Q: The target is a STAS/SEC14 domain-containing protein from Chloroflexota: MEWTVSFLSNQQIVVIQTHGVADQTSILEMVKIIPKTMAQYKSRRLLIDHSAISSVSGSIVDIYNRPQELREIGVPSSVKIAEVVLHAHKEHFAFLETVCRNRGFDFLIFDDRESAIQWLTNEPLM

The starting binder is an antibody Fv: VH: QVQLQQSDAELVKPGASVKISCKASGYTFSTSYIHWAKQKPEQGLEWIGYIDIYIGKTKYNEKFKGKATLTADKSSSTAYMQLNSLTSEDSAVYFCKRSNFDHWGQGTTLTVSS VL: DIQMTQSPASLSVSVGETVTITCRASENIYNDLAWYQQKQGKSPQLLVYAADFLADGVPSRFSGSGSGTQYSLKINSLQSEDFGSYYCQHDLDGTLTFGGGTRLEIK

A model of the two together, with the target as the first chain:
Amino acid sequence: MEWTVSFLSNQQIVVIQTHGVADQTSILEMVKIIPKTMAQYKSRRLLIDHSAISSVSGSIVDIYNRPQELREIGVPSSVKIAEVVLHAHKEHFAFLETVCRNRGFDFLIFDDRESAIQWLTNEPLM
Amino acid sequence: QVQLQQSDAELVKPGASVKISCKASGYTFSTSYIHWAKQKPEQGLEWIGYIDIYIGKTKYNEKFKGKATLTADKSSSTAYMQLNSLTSEDSAVYFCKRSNFDHWGQGTTLTVSS
Amino acid sequence: DIQMTQSPASLSVSVGETVTITCRASENIYNDLAWYQQKQGKSPQLLVYAADFLADGVPSRFSGSGSGTQYSLKINSLQSEDFGSYYCQHDLDGTLTFGGGTRLEIK
């Protein structure tokens, strides 16, 4: 899986656009860049756009462990996380959404980037 | 702007129940968490529990299981905490807060008098 | 399961002094720590999030630092409006854990 990082300066959103195969190893490699990138832009708004991935994989155990992996990598619970997902992958990401919210992450999935941005900006910055 | 407006102070007798409200505005209530905390006079903050309004899940500090019940009404953007079997130990200020770090209600003072 | 030990419990200081308040976790909390100020009769107000990020509108005389299990809040050149109570807090799996608090009083 490859990704690009950008920053929407008006909305104060860090954007990660992903491409290719999203498997457990490549997802964790992508997540590792988040703490430094969020610190660089002093932002608490994260958009991960998975609309260009070809496939997603991961076991139930991989998904259950994801919140702890986020903490160990250094993604704080104060970060508001929106993920844009294709309908074909929605079952996988909806389960991830539930698992992450059960562990205290402010995390939602969306069908499109516009809805994700609207949710991320529906409140003033801190 | 985000606001959490709590119900007015309550004066109640021992053994009664009370229901404290927390009305949210200025953000999307239906996808959020609401936490509740207790603070006795000149003492620290103690977490009671939360309600995840999006998935409909509640979680409680073990100390408050059976004492507190957390609910929410999406249509009125209001979270509620009911406290049962009140004693003088329940006399405190109670706060609601959003799951992110900065949005607290103004507090509701509960006085349980004998 | 993570215990938070905040110190000191109270501190009596003069305007213009520098104050350091510490918070120790029983295990690594991965910089997921906030500092709050609470004035008498008011709700808590956020000062610092993610260990060392200053919240909007908070004066630059406040700073957070630390990592792992050890965290600090520093107040340089203390002002009269800084007196009150201070709390650290972290989020453990959706559950909040507060430090015991520090009362900062005028000498």
């Amino acid at each position: 899986m490859e990704w690009t990082v950008s920053f929407l300066s008006n909305q104060q959103i860090v954007v990660i656009q992903t491409h290719g195969v999203a498997d457990q190893t490549s997802i964790l490699e992508m997540v590792k860049i988040i703490p430094k990138t969020m610190a660089q832009y002093k932002s608490r708004r994260l958009l991960i756009d998975h609309s260009a991935i070809s496939s997603v994989s991961g076991s139930i155990v991989d998904i259950y462990n994801r919140p702890q992996e986020l903490r160990e990598i250094g993604v704080p619970s104060s970060v508001k996380i929106a993920e844009v997902v294709l309908h074909a992958h929605k079952e996988h990401f909806a389960f991830l959404e539930t698992v992450c919210r059960n562990r205290g992450f402010d995390f939602l999935i969306f069908d499109d980037r516009e809805s994700a941005i609207q949710w991320l900006t529906n409140e003033p910055l801190m | 702007q985000v606001q959490l407006q709590q119900s007015d102070a309550e004066l109640v007798k021992p053994g009664a129940s009370v229901k404290i409200s927390c009305k949210a505005s200025g953000y999307t209530f239906s996808t959020s968490y609401i936490h509740w905390a207790k603070q006795k006079p000149e003492q620290g903050l103690e977490w009671i529990g939360y309600i995840d309004i999006y998935i409909g899940k509640t979680k409680y500090n073990e100390k408050f299981k059976g004492k507190a019940t957390l609910t929410a009404d999406k249509s009125s953007s209001t979270a509620y905490m009911q406290l049962n079997s009140l004693t003088s130990e329940d006399s405190a200020v109670y706060f609601c807060k959003r799951s992110n770090f900065d949005h607290w209600g103004q507090g509701t003072t509960l006085t349980v008098s004998s | 399961d993570i215990q938070m030990t905040q110190s000191p419990a109270s501190l009596s200081v003069s305007v213009g002094e520098t104050v350091t308040i510490t918070c120790r976790a029983s295990e690594n909390i991965y910089n997921d720590l906030a500092w709050y100020q609470q004035k008498q009769g008011k709700s808590p107000q956020l000062l610092v999030y993610a260990a060392d990020f200053l919240a909007d509108g908070v004066p630059s005389r406040f700073s957070g630092s630390g990592s792992g299990t050890q965290y600090s809040l520093k107040i340089n050149s203390l002002q009269s409006e800084d007196f009150g109570s201070y709390y650290c807090q972290h989020d453990l799996d959706g559950t909040l854990t507060f430090g015991g608090g520090t009362r900062l009083e005028i000498k």

Where do they meet?

A: The heavy chain sits around target Arg101 and the tail from Asn122 to Met126, while the light chain covers Arg44, Arg71, Pro76, Ser77 and Arg103. All structures and binding effects here are predicted, and none is measured. Binder residues carry H: or L: for heavy or light chain, and target residues have no prefix. Numbering is sequential along each chain.

Q: Would H:Tyr33Phe + L:Leu92Ile make a stronger or weaker binder?

A: Stronger, by prediction, so it becomes the baseline, the best design so far. In CDR-H1, H:Phe33 still lies against Arg101 but gives up the hydroxyl's hydrogen bonds to the Arg101 and Phe105 backbones. In CDR-L3, L:Ile92 packs against Arg71, which leucine only grazed. Closer packing may outweigh the lost bonds, though neither edit is tested alone.

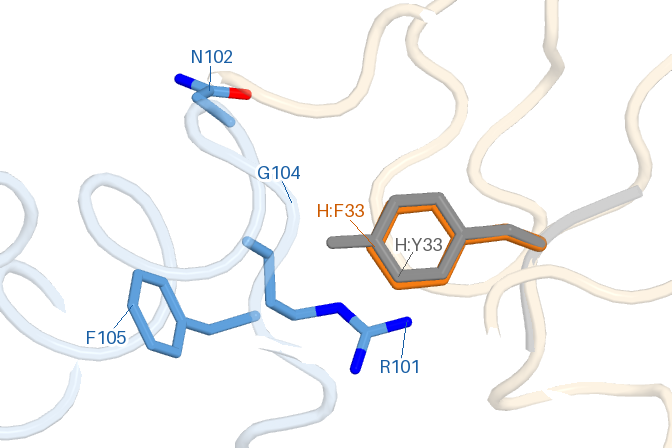
H:Tyr33Phe, with the old side chain gray, the new one orange, and target Arg101, Asn102, Gly104 and Phe105 blue. Throughout, dashed lines are the polar contacts of just the one model drawn; only those that persist from model to model count as bonds in the text.

Q: What is the effect of H:Tyr54Phe?

A: Neutral, as modelled, and the baseline stays. Either ring at this CDR-H2 position rests on Glu97, Arg101 and Leu108, suggesting that the hydroxyl adds little.

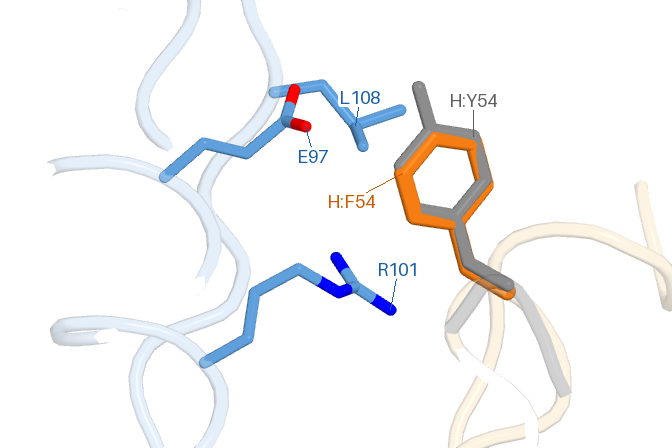
H:Tyr54Phe beside target Glu97, Arg101 and Leu108.

Q: Is H:Gly26Asn + H:Thr28Leu + L:Asp32Phe + L:Asp91Ser worth synthesizing for tighter binding?

A: No, it is predicted to bind far worse. In the baseline, H:Gly26 grazes Asn122, H:Thr28 hydrogen-bonds to it, both aspartates bond to Ser77, and L:Asp32 also pairs with Arg71. The variant cannot be placed reliably on the target, so disruption of these polar contacts is only a possible cause.

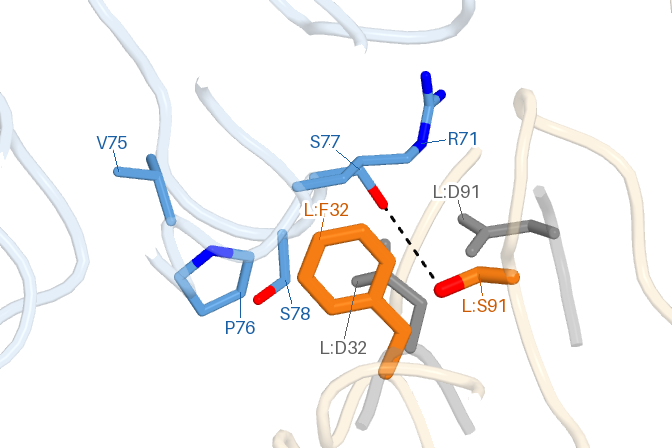
L:Asp32Phe + L:Asp91Ser near target Arg71, Pro76 and Ser77.

Q: Does H:Ile55Leu change the stability of the association?

A: Yes, the computed association becomes more stable, and the edit joins the baseline. Isoleucine at this CDR-H2 position hardly reaches Asn102, whereas leucine settles against Thr98 and Arg101. Moving the branch farther from the backbone probably gives a better fit.

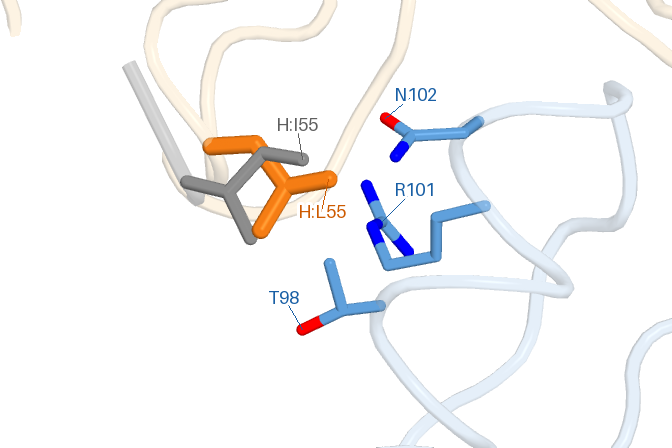
H:Ile55Leu with target Thr98, Arg101 and Asn102.

Q: Would L:Asp32Tyr bind more strongly or more weakly?

A: Far more weakly, by prediction, so it is dropped. This CDR-L1 aspartate forms a salt bridge with Arg71 and hydrogen-bonds to Ser77's side chain and backbone. Tyrosine instead lies against Arg71, Val75 and Pro76 and bonds to the Val75 backbone. That packing apparently cannot replace a compact carboxylate's polar contacts.

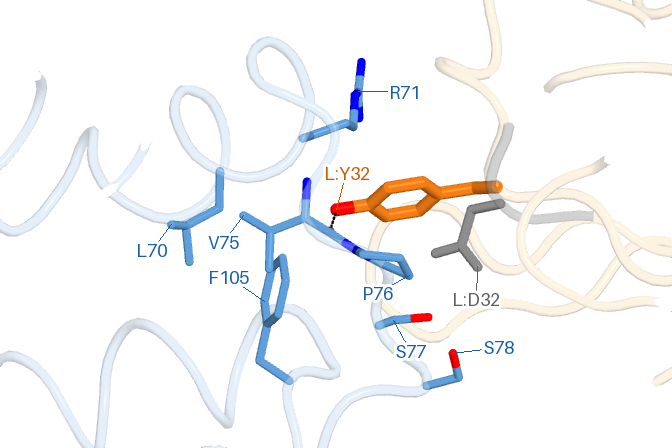
L:Asp32Tyr among target Arg71, Val75, Pro76 and Ser77.

Q: What is the effect of H:Gly26Thr + L:Tyr30Arg + L:Tyr49Val + L:Asp56Asn?

A: Neutral in the prediction, so none is kept. H:Thr26 makes no lasting contact. L:Arg30 loses tyrosine's packing against Arg71 but stays on Glu72 and bonds to its backbone. L:Val49 still meets Arg44, and L:Asn56 adds Leu125 contact and a backbone bond to Met126. Elsewhere, L:Asp32 loses its salt bridge. Gains and losses may cancel.

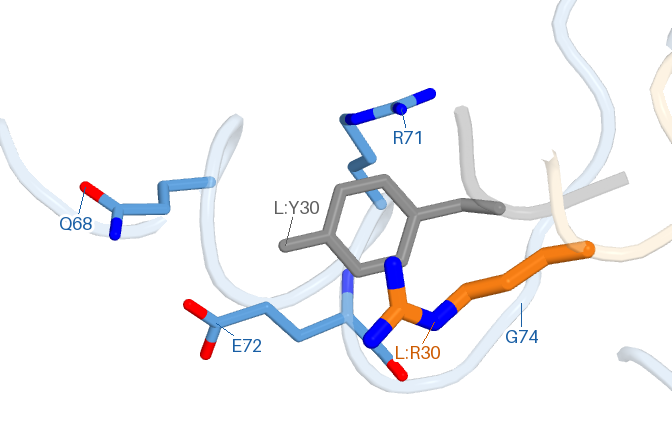
L:Tyr30Arg near target Gln68, Arg71 and Glu72.

Q: Is L:Asp32Tyr + L:Asp91Glu worth making?

A: No, it is expected to bind worse than the baseline. The longer L:Glu91 in CDR-L3 forms a salt bridge with Arg71 and retains a bond to Ser77, but L:Tyr32 again lacks aspartate's bonds to Ser77. The setback is smaller than with tyrosine alone, so glutamate may partly compensate.

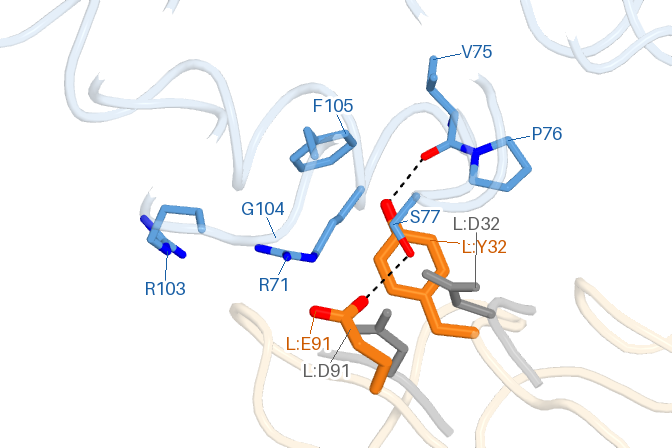
L:Asp32Tyr + L:Asp91Glu beside target Arg71, Val75, Pro76 and Ser77.

Q: Does H:Tyr27Ile + L:Asp93Ala alter the complex's stability?

A: No, predicted stability is about the same, and the baseline holds. H:Ile27 packs against Glu123, which tyrosine only brushed. L:Ala93 still touches Arg103 but loses the salt bridges to it and Arg71. Those bridges may be worth little in water, or the heavy-chain edit may offset their loss.

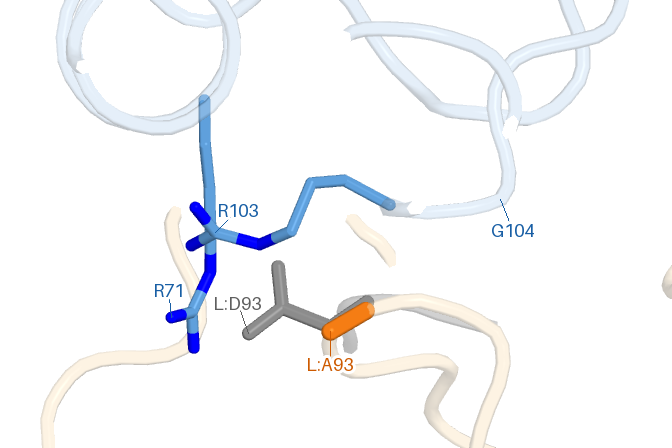
L:Asp93Ala with target Arg71, Arg103 and Gly104.

Q: Would H:Tyr54His be stronger or weaker?

A: Neither: modelled binding is comparable, and tyrosine stays. Histidine preserves the hydrogen bond to Glu97 and the packing against Arg101 and Leu108. Since phenylalanine also serves, a flat ring looks like the useful feature.

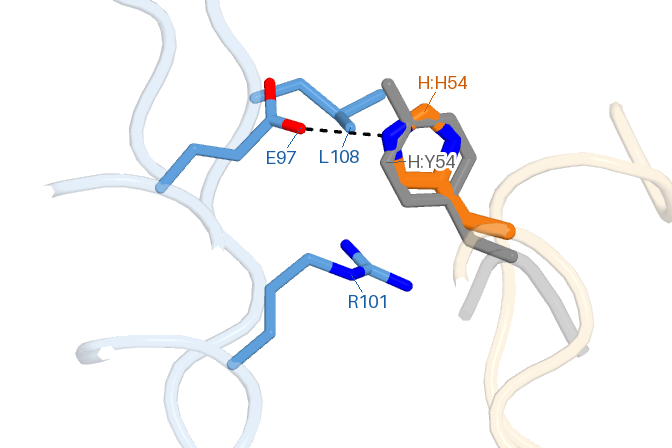
H:Tyr54His beside target Glu97, Arg101 and Leu108.

Q: What is the effect of H:Tyr27Phe + H:Ser32Asn + L:Phe53Asn + L:Ile92Leu?

A: Strongly negative, as computed, so the set is discarded. H:Phe27 gains packing against Glu123, while H:Asn32, like serine, scarcely meets the target. L:Asn53 gives up the ring's contact with Ala39, and L:Leu92 still rests on Arg71. Elsewhere, contacts with Arg44 and Asn102 and the L:Asp32 salt bridge disappear. The contacts single out no edit to explain so large a drop.

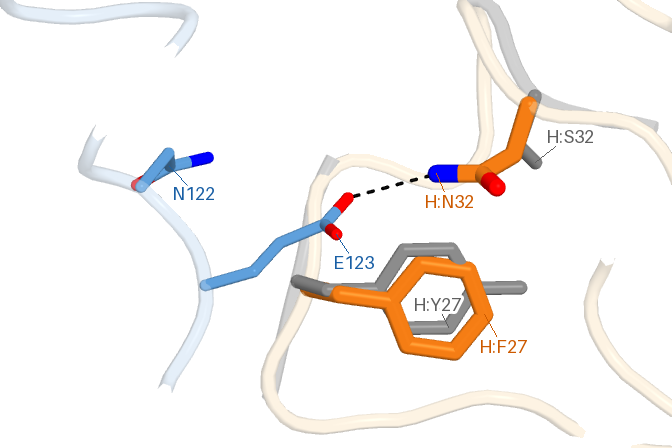
H:Tyr27Phe + H:Ser32Asn near target Asn122 and Glu123.

Q: Is L:Tyr49Lys worth synthesizing?

A: No, predicted binding is worse. This framework tyrosine lies against Arg44, which lysine hardly touches. Valine kept that contact in an earlier, neutral trial, so the trouble may be placing a positive charge beside arginine.

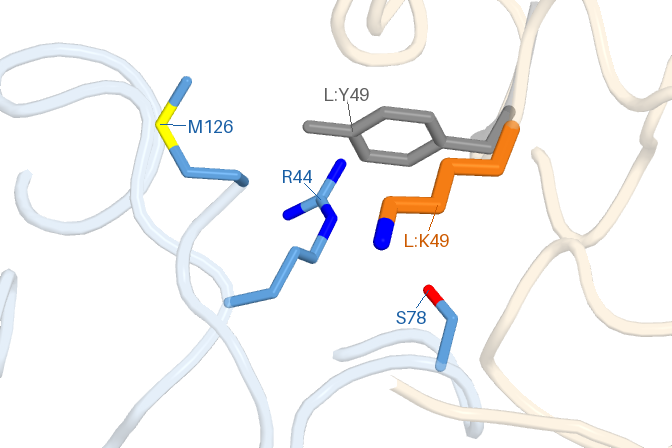
L:Tyr49Lys with target Arg44, Ser78 and Met126.

Q: Does H:Gly26Asp + H:Phe33Tyr affect how stable the association is?

A: No, modelled stability is similar, and the baseline is unchanged. H:Asp26 hydrogen-bonds to Asn122, which glycine only skimmed, and H:Tyr33 regains its bonds to the Arg101 and Phe105 backbones. Meanwhile, H:Asn100 loses contacts with Arg44 and Ser78. New hydrogen bonds need not bring a net gain, perhaps because they replace bonds to water.

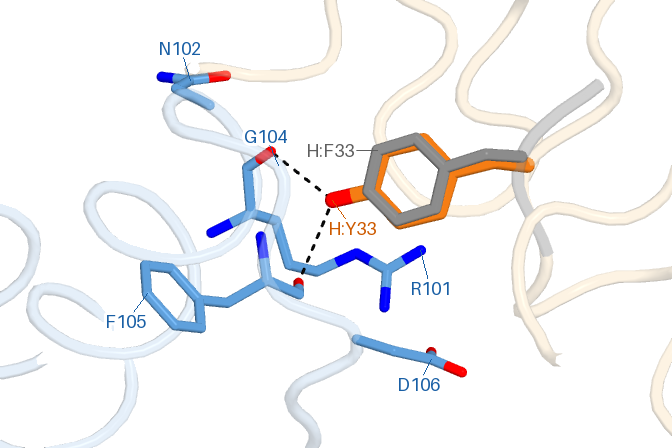
H:Phe33Tyr beside target Arg101, Gly104 and Phe105.

Q: Would H:Thr28Asn + H:Asn100Ser + L:Asp91Ser + L:Thr95Leu be stronger or weaker?

A: Stronger, by prediction, and all four enter the baseline. In CDR-H3, H:Ser100 trades asparagine's contacts with Arg44, Ser77 and Ser78 for packing and a hydrogen bond with Asp106, while neighboring H:Phe101 gains Arg45. H:Asn28 holds Asn122 through its own backbone, L:Ser91 keeps the bond to Ser77, and L:Leu95, like threonine, has no persistent contact. A small hydroxyl donor plausibly suits Asp106, but the credit belongs to the set.

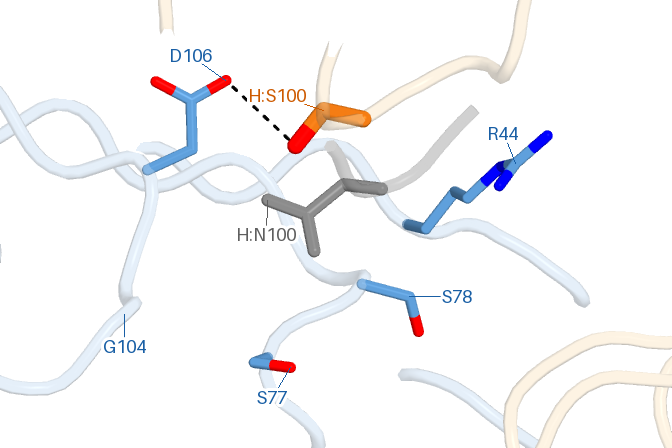
H:Asn100Ser among target Arg44, Ser77, Ser78 and Asp106.

Q: What does H:Thr31Ile do to binding?

A: Negative is the prediction, so threonine stays in CDR-H1. Isoleucine keeps the backbone bond to Arg101 and the Leu108 contact, but only leans on Trp119, where threonine forms a hydrogen bond. H:Asn28 and H:Ser100 also lose their bonds. The missing hydroxyl or the added bulk may be responsible.

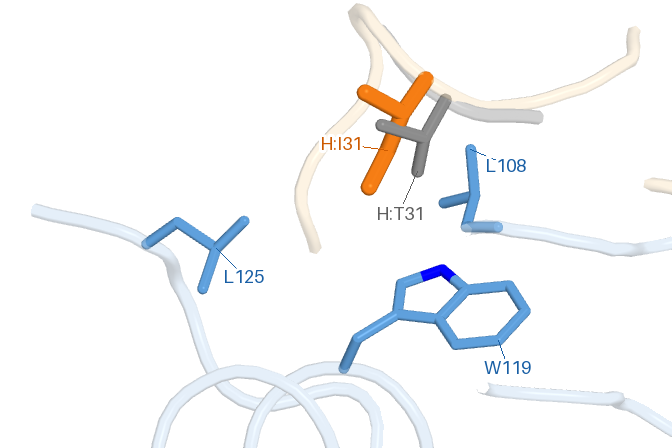
H:Thr31Ile near target Leu108, Trp119 and Leu125.

Q: Is H:Arg98Lys worth making for tighter binding?

A: Probably not, as computed binding looks unchanged. Both residues form a salt bridge from CDR-H3 to Glu123, so either positive side chain seems adequate. Arginine remains.

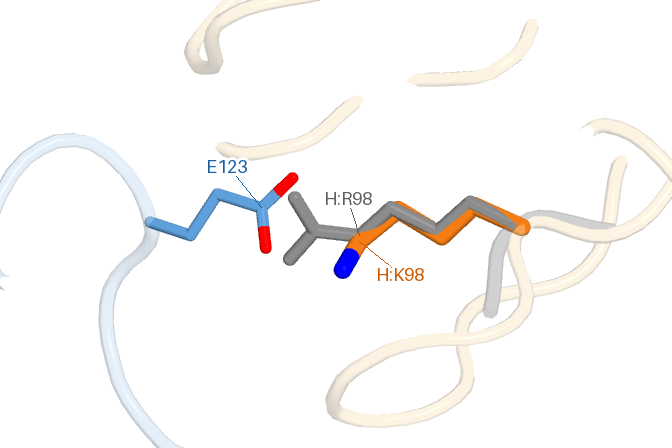
H:Arg98Lys with target Glu123.

Q: Does L:Asp56Asn shift the complex's stability?

A: No, it is predicted to be about the same, and the edit is left out. This CDR-L2 aspartate rests against Met126, while asparagine only grazes it, suggesting that the contact and the charge matter little.

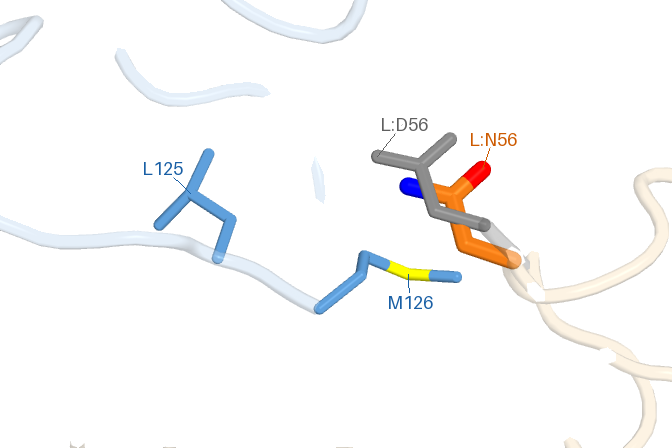
L:Asp56Asn beside target Leu125 and Met126.

Q: Which design is best overall?

A: The one carrying H:Thr28Asn + H:Tyr33Phe + H:Ile55Leu + H:Asn100Ser + L:Asp91Ser + L:Leu92Ile + L:Thr95Leu. It is predicted to bind far better than the start, with a confidently modelled interface: VH: QVQLQQSDAELVKPGASVKISCKASGYNFSTSFIHWAKQKPEQGLEWIGYIDIYLGKTKYNEKFKGKATLTADKSSSTAYMQLNSLTSEDSAVYFCKRSSFDHWGQGTTLTVSS VL: DIQMTQSPASLSVSVGETVTITCRASENIYNDLAWYQQKQGKSPQLLVYAADFLADGVPSRFSGSGSGTQYSLKINSLQSEDFGSYYCQHSIDGLLTFGGGTRLEIK

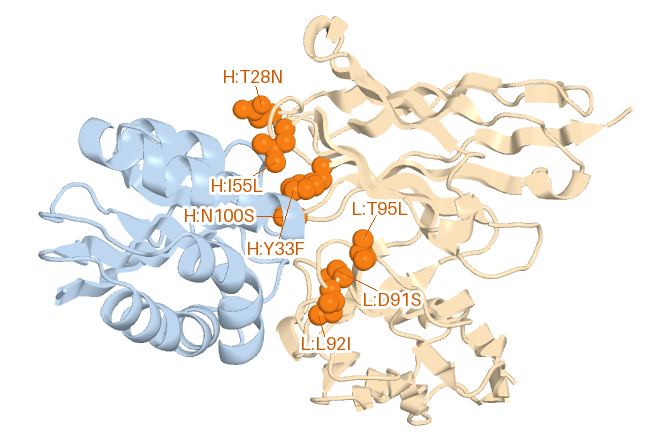
The final complex, with the target pale blue, the binder pale orange, and side chains that differ from the start as orange spheres.

Q: What does this target want from a binder?

A: The predictions favor surrounding Arg101 with rings at H:Phe33 and H:Tyr54, a well-fitted hydrophobic side chain at H:Leu55, and an acid at H:Asp52. They also favor small polar residues, with L:Asp32 bonding to Ser77 and H:Thr31 to Trp119. L:Asp32's hydrogen bonds seem more important than its Arg71 salt bridge, which the best design lacks.

L:Ile92 against Arg71 and H:Ser100 against Asp106 belong to favorable combinations, though neither is tested alone. Arginine or lysine serves opposite Glu123, and H:Tyr54 can give way to phenylalanine or histidine. The predictions argue against an aromatic ring replacing L:Asp32, isoleucine replacing H:Thr31, and lysine replacing L:Tyr49, where Arg44 appears to prefer an uncharged surface.